The starting design was an antibody Fv, a pair of heavy and light variable domains, modelled against a SnoaL-like protein from Geodermatophilus. Every structure and outcome described here was a computed prediction, and none was measured in a laboratory.

Target sequence: MTVSEQHDPVAAYGAAWLATDEQDRRALLARAWAPDGVYCDPLDLVTGREALAAHIAATQASLAGGRVEVTGEPTRHHDSALFHWRITDASGATVLTGLDVVQFDDAGRIRRLTGFFDDAPAAS

Starting design: VH: QVQLVQSGAEVKKPGASVKVSCKASGYTSRVSFHHWVRQAPGQGLEWMGWIFDILGFNNYTQMFQGRVTMTRDTSISTAYMEVSRLRSDDTAVYYCARDTGWERLYFGHLVWGKGTTVTVSS VL: QSALTQPPSASGSPGQSVTISCTGTSSDDGRLISWSWYQQHPGKAPKLMIYEDSKRISGVPDRFSGSKSGNTASLTVSGLQAEDEADYYCSSFGITKRFVFGGGTKLTVL

Predicted starting complex, target first:
């Protein structure tokens, strides 16, 4: 593991989604997230670290043992990054995938995240 | 084509609960929403809420907050809507409707079930 | 709550055009995001006719058209036919993803 991974705001953001302790999650978001950063996905729009921490905790509770994980390496340029993610259920089966586009502030923290869901094919 | 099959008509007394089911058959996307909409006799359509099937998140209209529960069982492609503490003015046809949108612009793109008549009388 | 205002009735003769209006705003930020129109015949479930303000569902005749100007959506039915006699509902939603329906318009073909 490299020093850049320790200071990577995307890695810290991903870790916040895996954290189960509220204090750990808040510390990770303090590293990853601008104080007034905006989280936006197809279902929710959330502003600020405290609201985002609550959103993560509520999502984890709804998943009932499932996980939200950043996958692969982010693609980066200028003040932006794109990364993929997956949601698995308690059995480990993937139930949803998608991607996020993020923009960083001058301190290198996420100031805006826009997420998209992948369309999952249905069996015929 | 997707078809939505709702459970049969119900007759209930005031104070009881009713649970209506809505089974999807045929081709379905796993990223979908089920809306529940009711229509009292001679009245217009009233949106009750939605559930996001894959994650179980829901959003209820304020009037029904605390009396409505929307759930699903993805293993049998079935959504459920339960109304508790029924009153006579809950008499209505209850529709489920599938929204194939997973993005904000699709929330007006509903495919409807045939409805379930719930009659509340003493 | 019916935050969308429609006329309660409209009428026209066969072959004429009728326009049904639908006006409203979201309680969230005042803006409604996407407008839809549904047709409902007696005893039947509603049927989606127009989505995303003006897009027709496959199979809906092109004599049904939707448009939007400011916070007012319009459904125009041209070339009226007897089978167009039905109730018509507009719907929309704001940023919080809460749906709302208009009160409905009973279209009579004279």
């Amino acid at each position: 593991m490299t020093v850049s991974e320790q200071h990577d705001p995307v890695a810290a953001y991903g870790a916040a989604w895996l954290a189960t302790d509220e204090q750990d999650r808040r510390a990770l978001l303090a590293r990853a997230w601008a104080p007034d950063g905006v989280y936006c996905d197809p279902l929710d729009l959330v502003t600020g670290r405290e609201a985002l921490a609550a959103h993560i905790a509520a999502t984890q509770a709804s998943l009932a043992g499932g996980r939200v994980e950043v996958t692969g390496e982010p693609t980066r340029h200028h003040d932006s990054a794109l990364f993929h993610w997956r949601i698995t259920d308690a059995s480990g089966a993937t139930v949803l995938t998608g991607l996020d586009v993020v923009q960083f502030d001058d301190a290198g923290r996420i100031r805006r995240l826009t997420g998209f869901f992948d369309d999952a094919p249905a069996a015929s | 084509q997707v078809q939505l099959v709702q459970s049969g008509a119900e007759v209930k007394k005031p104070g009881a609960s009713v649970k209506v089911s809505c089974k999807a058959s045929g081709y379905t996307s796993r990223v979908s929403f089920h809306h529940w909409v009711r229509q009292a006799p001679g009245q217009g359509l009233e949106w009750m809420g939605w559930i996001f099937d894959i994650l179980g998140f829901n959003n209820y209209t304020q009037m029904f907050q605390g009396r409505v529960t929307m759930t699903r069982d993805t293993s049998i492609s079935t959504a459920y809507m339960e109304v508790s503490r029924l009153r006579s003015d809950d008499t209505a046809v209850y529709y489920c409707a599938r929204d194939t949108g997973w993005e904000r612009l699709y929330f007006g793109h509903l495919v409807w079930g045939k409805g379930t008549t719930v009659t509340v009388s003493s | 709550q019916s935050a969308l205002t429609q006329p309660p009735s409209a009428s026209g003769s066969p072959g004429q055009s009728v326009t049904i209006s639908c006006t409203g705003t979201s309680s969230d930020d005042g803006r409604l995001i996407s407008w839809s129109w549904y047709q409902q015949h007696p005893g039947k479930a509603p049927k989606l006719m127009i989505y995303e303000d003006s897009k027709r569902i496959s199979g809906v005749p092109d004599r049904f058209s939707g448009s939007k100007s400011g916070n007012t959506a319009s459904l125009t039915v041209s070339g009226l036919q007897a089978e167009d006699e039905a109730d018509y509902y507009c719907s929309s939603f704001g940023i919080t993803k809460r749906f709302v329906f208009g009160g409905g318009t009973k279209l009579t073909v004279l």

Residues were numbered sequentially along each chain, without an antibody numbering scheme; those marked heavy or light belonged to the binder.

The heavy chain made the main contacts. In CDR-H2, heavy Phe52, Ile54, Leu55 and Phe57 covered a largely hydrophobic target surface, including Leu43 in a loop, Thr59, Ser62 and Leu63 in a helix, and Ile87, Val95, Leu96 and Phe117 in strands. In CDR-H1, heavy Phe33 also met target Leu43, while heavy Tyr27, Ser29 and Arg30 lay along the target's C-terminal tail. Heavy Trp102 reached that tail from CDR-H3.

Trial 1 made heavy Arg30Lys, replacing an arginine that rested against target Ala120. For this mutation, the model expected binding to fall. The variant could not be placed reliably, so its contacts were unknown. Since lysine kept the positive charge, arginine's longer reach or flat guanidinium group may have mattered.

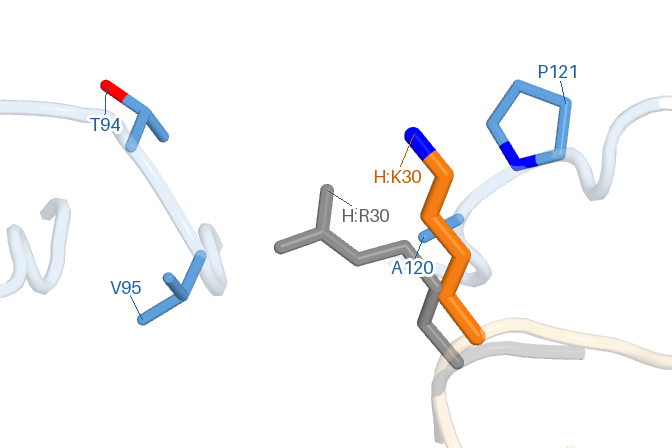
Heavy Arg30Lys, with the old side chain in gray, the new one in orange, and target Thr94, Val95, Ala120 and Pro121 in blue. Each close-up shows one of several predicted models, with close polar atoms joined by dashes; a bond that most other predictions lack is treated as absent in the text.

Trial 2 put an aromatic ring at the same position beside target Ala120, with heavy Arg30Phe. The predicted consequence was weakened binding, and no dependable pose emerged. Taken with the lysine result, this suggested that neither charge alone nor flat bulk alone could replace arginine.

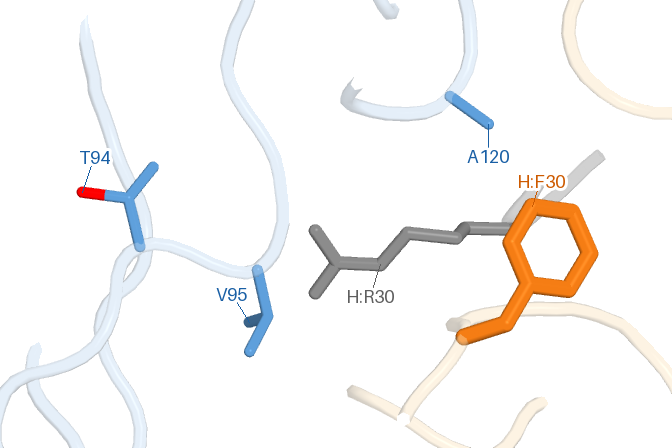
Heavy Arg30Phe beside target Thr94, Val95 and Ala120.

Trial 3 combined heavy Tyr27Thr/Trp50Met. The tyrosine had leaned on target Ala122, whereas the tryptophan had no consistent target contact. Predicted affinity stood below that of the best design so far, still the starting one. The variant's placement was uncertain. Removing either ring might have cost packing, against the target or within the antibody, but the effects could not be separated.

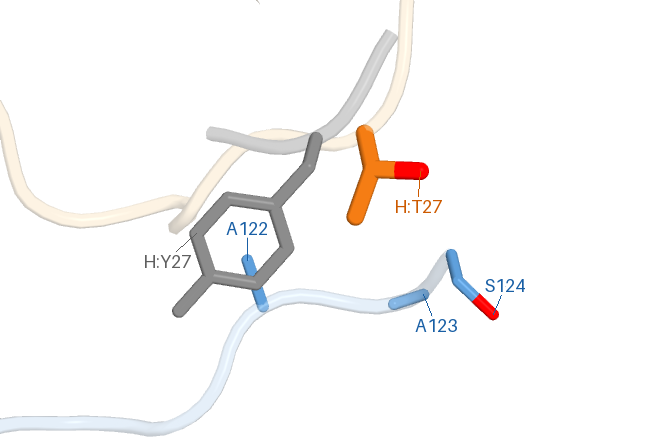
Heavy Tyr27Thr near target Ala122, Ala123 and Ser124.

Trial 4, heavy Phe52Gly, removed the ring lying against target Leu43 and Phe117. The computed result was a large regression from the best design so far, with no trustworthy pose. Glycine probably left a gap between these hydrophobic residues and may also have loosened CDR-H2.

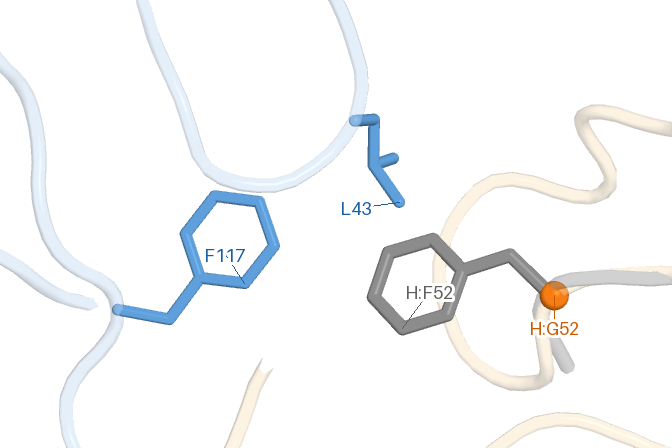
Heavy Phe52Gly with target Leu43 and Phe117.

Trial 5 paired heavy Ile54Leu/Glu103Leu. The isoleucine had sat against target Val95 and Leu96, and the CDR-H3 glutamate had only grazed target Pro42 and Phe116. The model expected binding to drop, and it left the new contacts unresolved. Moving the side-chain branch at heavy position 54 could have spoiled a close fit, although the glutamate's replacement could equally have been responsible.

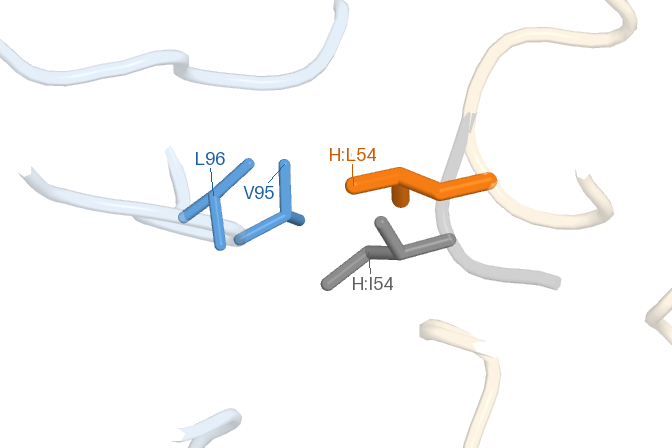
Heavy Ile54Leu beside target Val95 and Leu96.

Trial 6 introduced heavy Thr28Arg/Ser29Ile. The threonine had brushed target Ala122, and the serine had hydrogen-bonded to target Asp119. The consequence, as modelled, was greatly weakened binding. No clear arrangement of the complex emerged. Two larger side chains may have crowded the target's tail, but neither could be blamed individually.

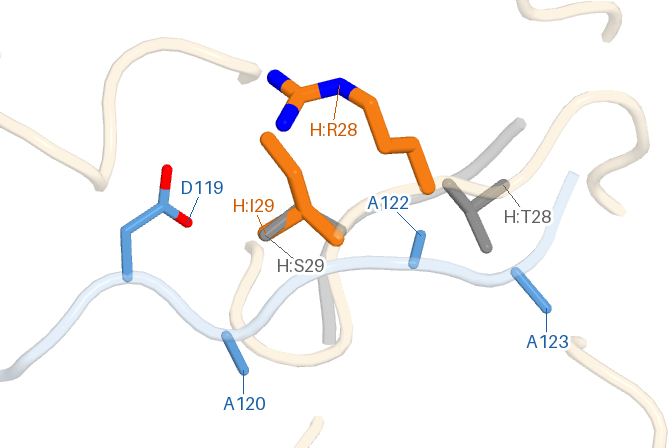
Heavy Thr28Arg/Ser29Ile with target Asp119, Ala120, Ala122 and Ala123.

Trial 7, heavy Leu55Ala, shortened a side chain that touched target Leu63 and Ile87. Computed affinity stood below that of the best design so far. Although the pose was too uncertain to read, alanine's methyl group was plausibly too short to span this hydrophobic space between helix and strand.

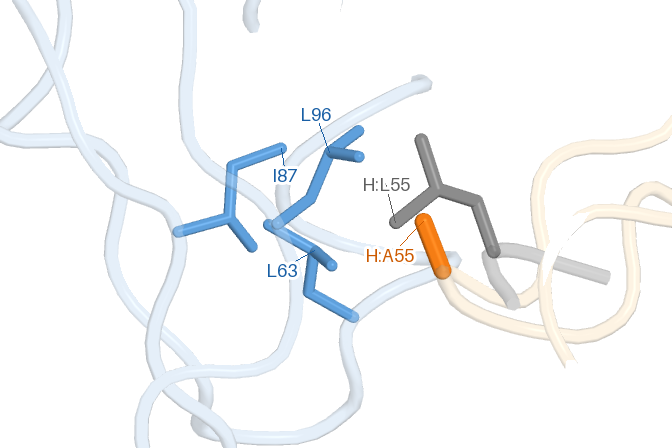
Heavy Leu55Ala among target Leu63, Ile87 and Leu96.

Trial 8, heavy Ser29Gly, removed the side chain from the residue hydrogen-bonded to target Asp119. The prediction was essentially no change from the best design so far, and the mutation was not kept. Glycine lightly touched target Ala120, Pro121 and Ala123, while heavy Ile54 lost its contact with target Leu96. The serine's hydrogen bond thus seemed dispensable, making its loss alone an unlikely explanation for trial 6.

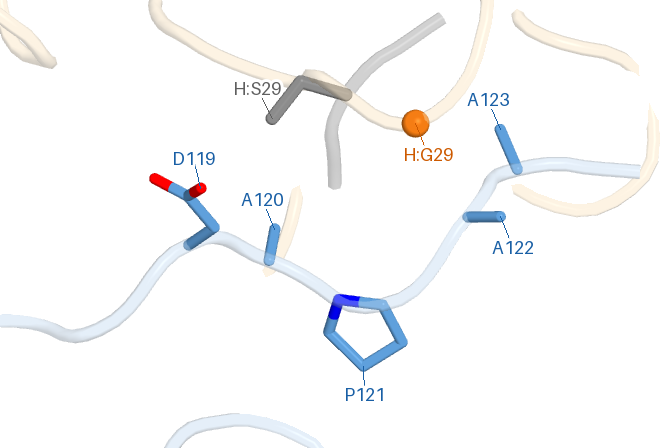
Heavy Ser29Gly along target Asp119 through Ala123.

Trial 9 made heavy Ile54Glu, at the position facing target Val95 and Leu96. Binding was expected to fall, and the model offered no reliable pose. A carboxylate would probably have paid to shed water against these nonpolar side chains, with little in return.

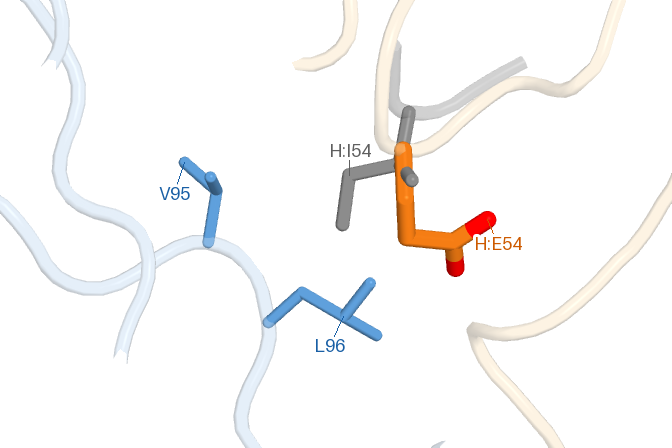
Heavy Ile54Glu beside target Val95 and Leu96.

Trial 10 combined heavy Phe33Trp/Phe52Pro. Both phenylalanines had pressed against target Leu43, and the second also against target Phe117. The predicted consequence was much weaker binding, with the geometry left in doubt. Losing the ring at heavy position 52 was a plausible cause, as in trial 4, but proline's backbone constraint or tryptophan's bulk could have contributed.

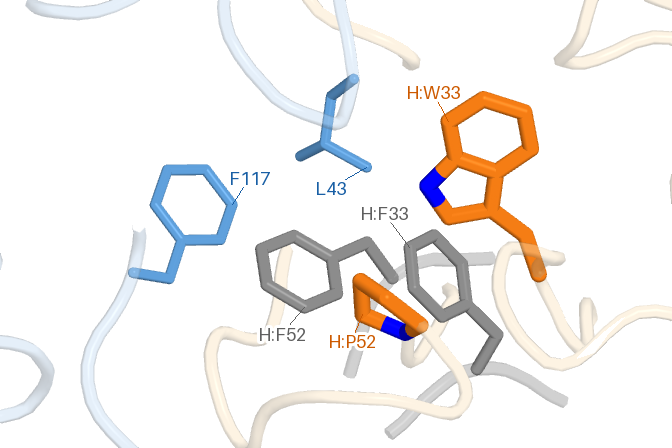
Heavy Phe33Trp/Phe52Pro with target Leu43 and Phe117.

Trial 11, heavy Ile54Met, offered target Val95 and Leu96 a flexible, unbranched partner. Modelled affinity stood below that of the best design so far, and the new contacts could not be established. Because methionine was also nonpolar, the site appeared to prefer isoleucine's compact, beta-branched shape, a reading consistent with the leucine and glutamate variants.

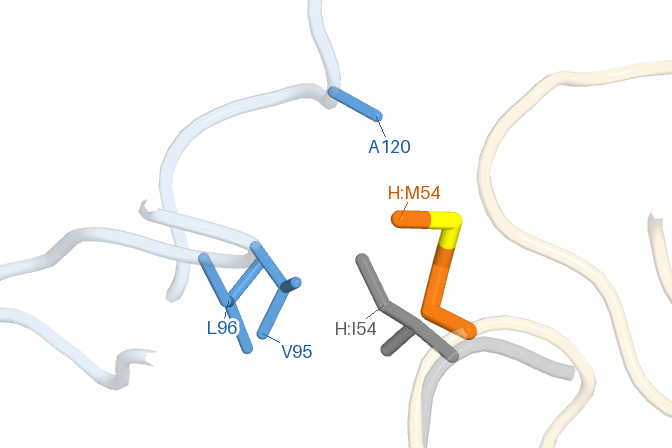
Heavy Ile54Met near target Val95, Leu96 and Ala120.

Trial 12 paired heavy Ser32Leu/Trp102Ser. The serine had made no lasting target contact, and the tryptophan had lain against target Asp119. The computed result was an improvement on the best design so far, and both mutations were carried forward. Neither new residue held a steady contact, but the pose shifted: heavy Arg30 now packed against target Asp119 and formed a salt bridge with it, and heavy Phe52 reached target Leu96. Removing the bulky indole may have opened the aspartate to a charged partner, or the leucine may have reshaped CDR-H1. Neither mutation was tested alone.

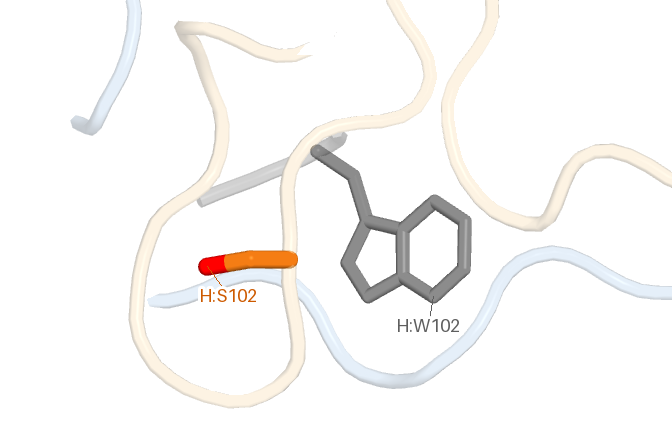
Heavy Trp102Ser, with no target residue close enough to be drawn.

Trial 13 made heavy Phe57Lys, replacing a ring that, in the shifted pose, touched target Leu43 and His55. The model expected binding to rise, and the mutation was kept. Lysine maintained the contact with target Leu43 and added a salt bridge to target Asp44. Its hydrocarbon stem and charged tip probably suited this boundary between nonpolar and acidic surface. Elsewhere, heavy Leu55 traded target Ile87 for Thr59, and heavy Arg30 lost its packing against target Asp119 while retaining the salt bridge.

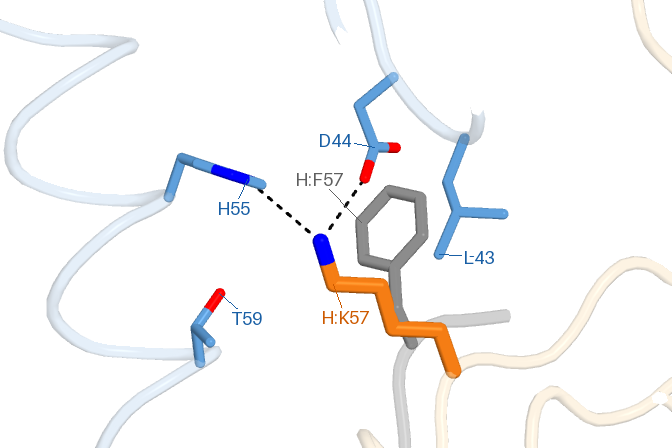
Heavy Phe57Lys with target Leu43, Asp44, His55 and Thr59.

Trial 14 introduced heavy Thr28Asp/Val31Leu. The threonine had skimmed target Ala120 through Ala123, and the valine had just reached target Leu96 and Asp118. The predicted consequence was roughly preserved binding, and the pair was not retained. The aspartate found no steady partner, while the leucine settled against target Phe117 and Asp119, and heavy Leu55 lost target Thr59. Gains and losses may have cancelled.

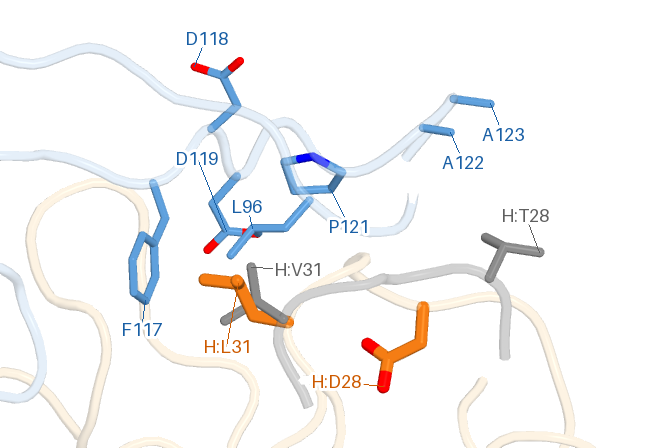
Heavy Thr28Asp/Val31Leu near target Leu96, Phe117, Asp118, Asp119 and Ala122.

Trial 15 made light Lys97Arg in CDR-L3, where the lysine had only glancing contact with target Pro42. Predicted affinity stood above that of the best design so far, and the mutation was kept. Arginine hydrogen-bonded to the backbone of target Asp41 and Pro42 and lay along target Pro42, Leu43 and Asp44. With charge unchanged, the gain likely reflected the guanidinium group's shape and spread of hydrogen-bond donors. The pose also moved: heavy Trp50 met target Leu43, heavy Lys57 hydrogen-bonded to target Thr59, and heavy Leu55 regained target Ile87 while leaving Thr59 and Leu63.

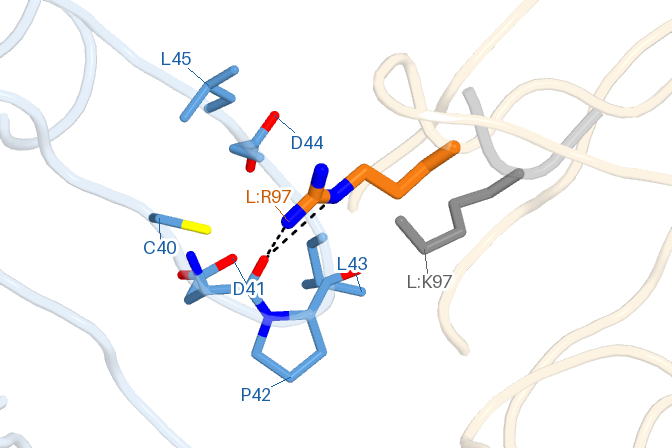
Light Lys97Arg along target Cys40 through Leu45.

The best design overall carried heavy Ser32Leu/Phe57Lys/Trp102Ser and light Lys97Arg. It was predicted to bind far better than the starting design, and its interface was modelled with confidence.

Final design: VH: QVQLVQSGAEVKKPGASVKVSCKASGYTSRVLFHHWVRQAPGQGLEWMGWIFDILGKNNYTQMFQGRVTMTRDTSISTAYMEVSRLRSDDTAVYYCARDTGSERLYFGHLVWGKGTTVTVSS VL: QSALTQPPSASGSPGQSVTISCTGTSSDDGRLISWSWYQQHPGKAPKLMIYEDSKRISGVPDRFSGSKSGNTASLTVSGLQAEDEADYYCSSFGITRRFVFGGGTKLTVL

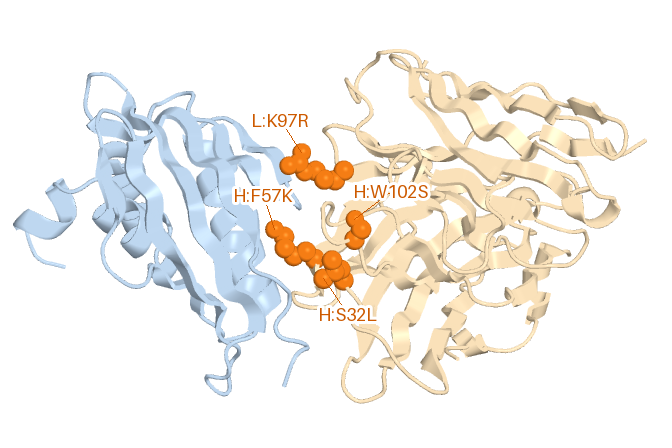
The whole final complex, with the target pale blue, the binder pale orange, and side chains that differ from the start as orange spheres.

The predictions favored a hydrophobic center around target Leu43, Leu96 and Phe117, served by aromatic heavy Phe33, Trp50 and especially Phe52. Beside it, they favored beta-branched heavy Ile54 against target Val95 and Leu96, and a full-sized heavy Leu55 against target Ile87. Two untested residues also took part in the final interface: heavy Tyr106 packed against target Pro42 and Phe117 and hydrogen-bonded to the latter's backbone, and light Ile95 covered target Leu45.

Around this center, the predictions favored long, positively charged side chains: heavy Arg30 for target Asp119, heavy Lys57 for target Asp44, and light Arg97 for the backbone of target Asp41 and Pro42. Heavy Leu32 and Ser102 were favored as a pair. The changes to avoid, as modelled, were shrinking heavy Phe52 or Leu55, altering the shape or charge of heavy Ile54, replacing heavy Arg30 even with lysine, and enlarging heavy positions 28 and 29 together.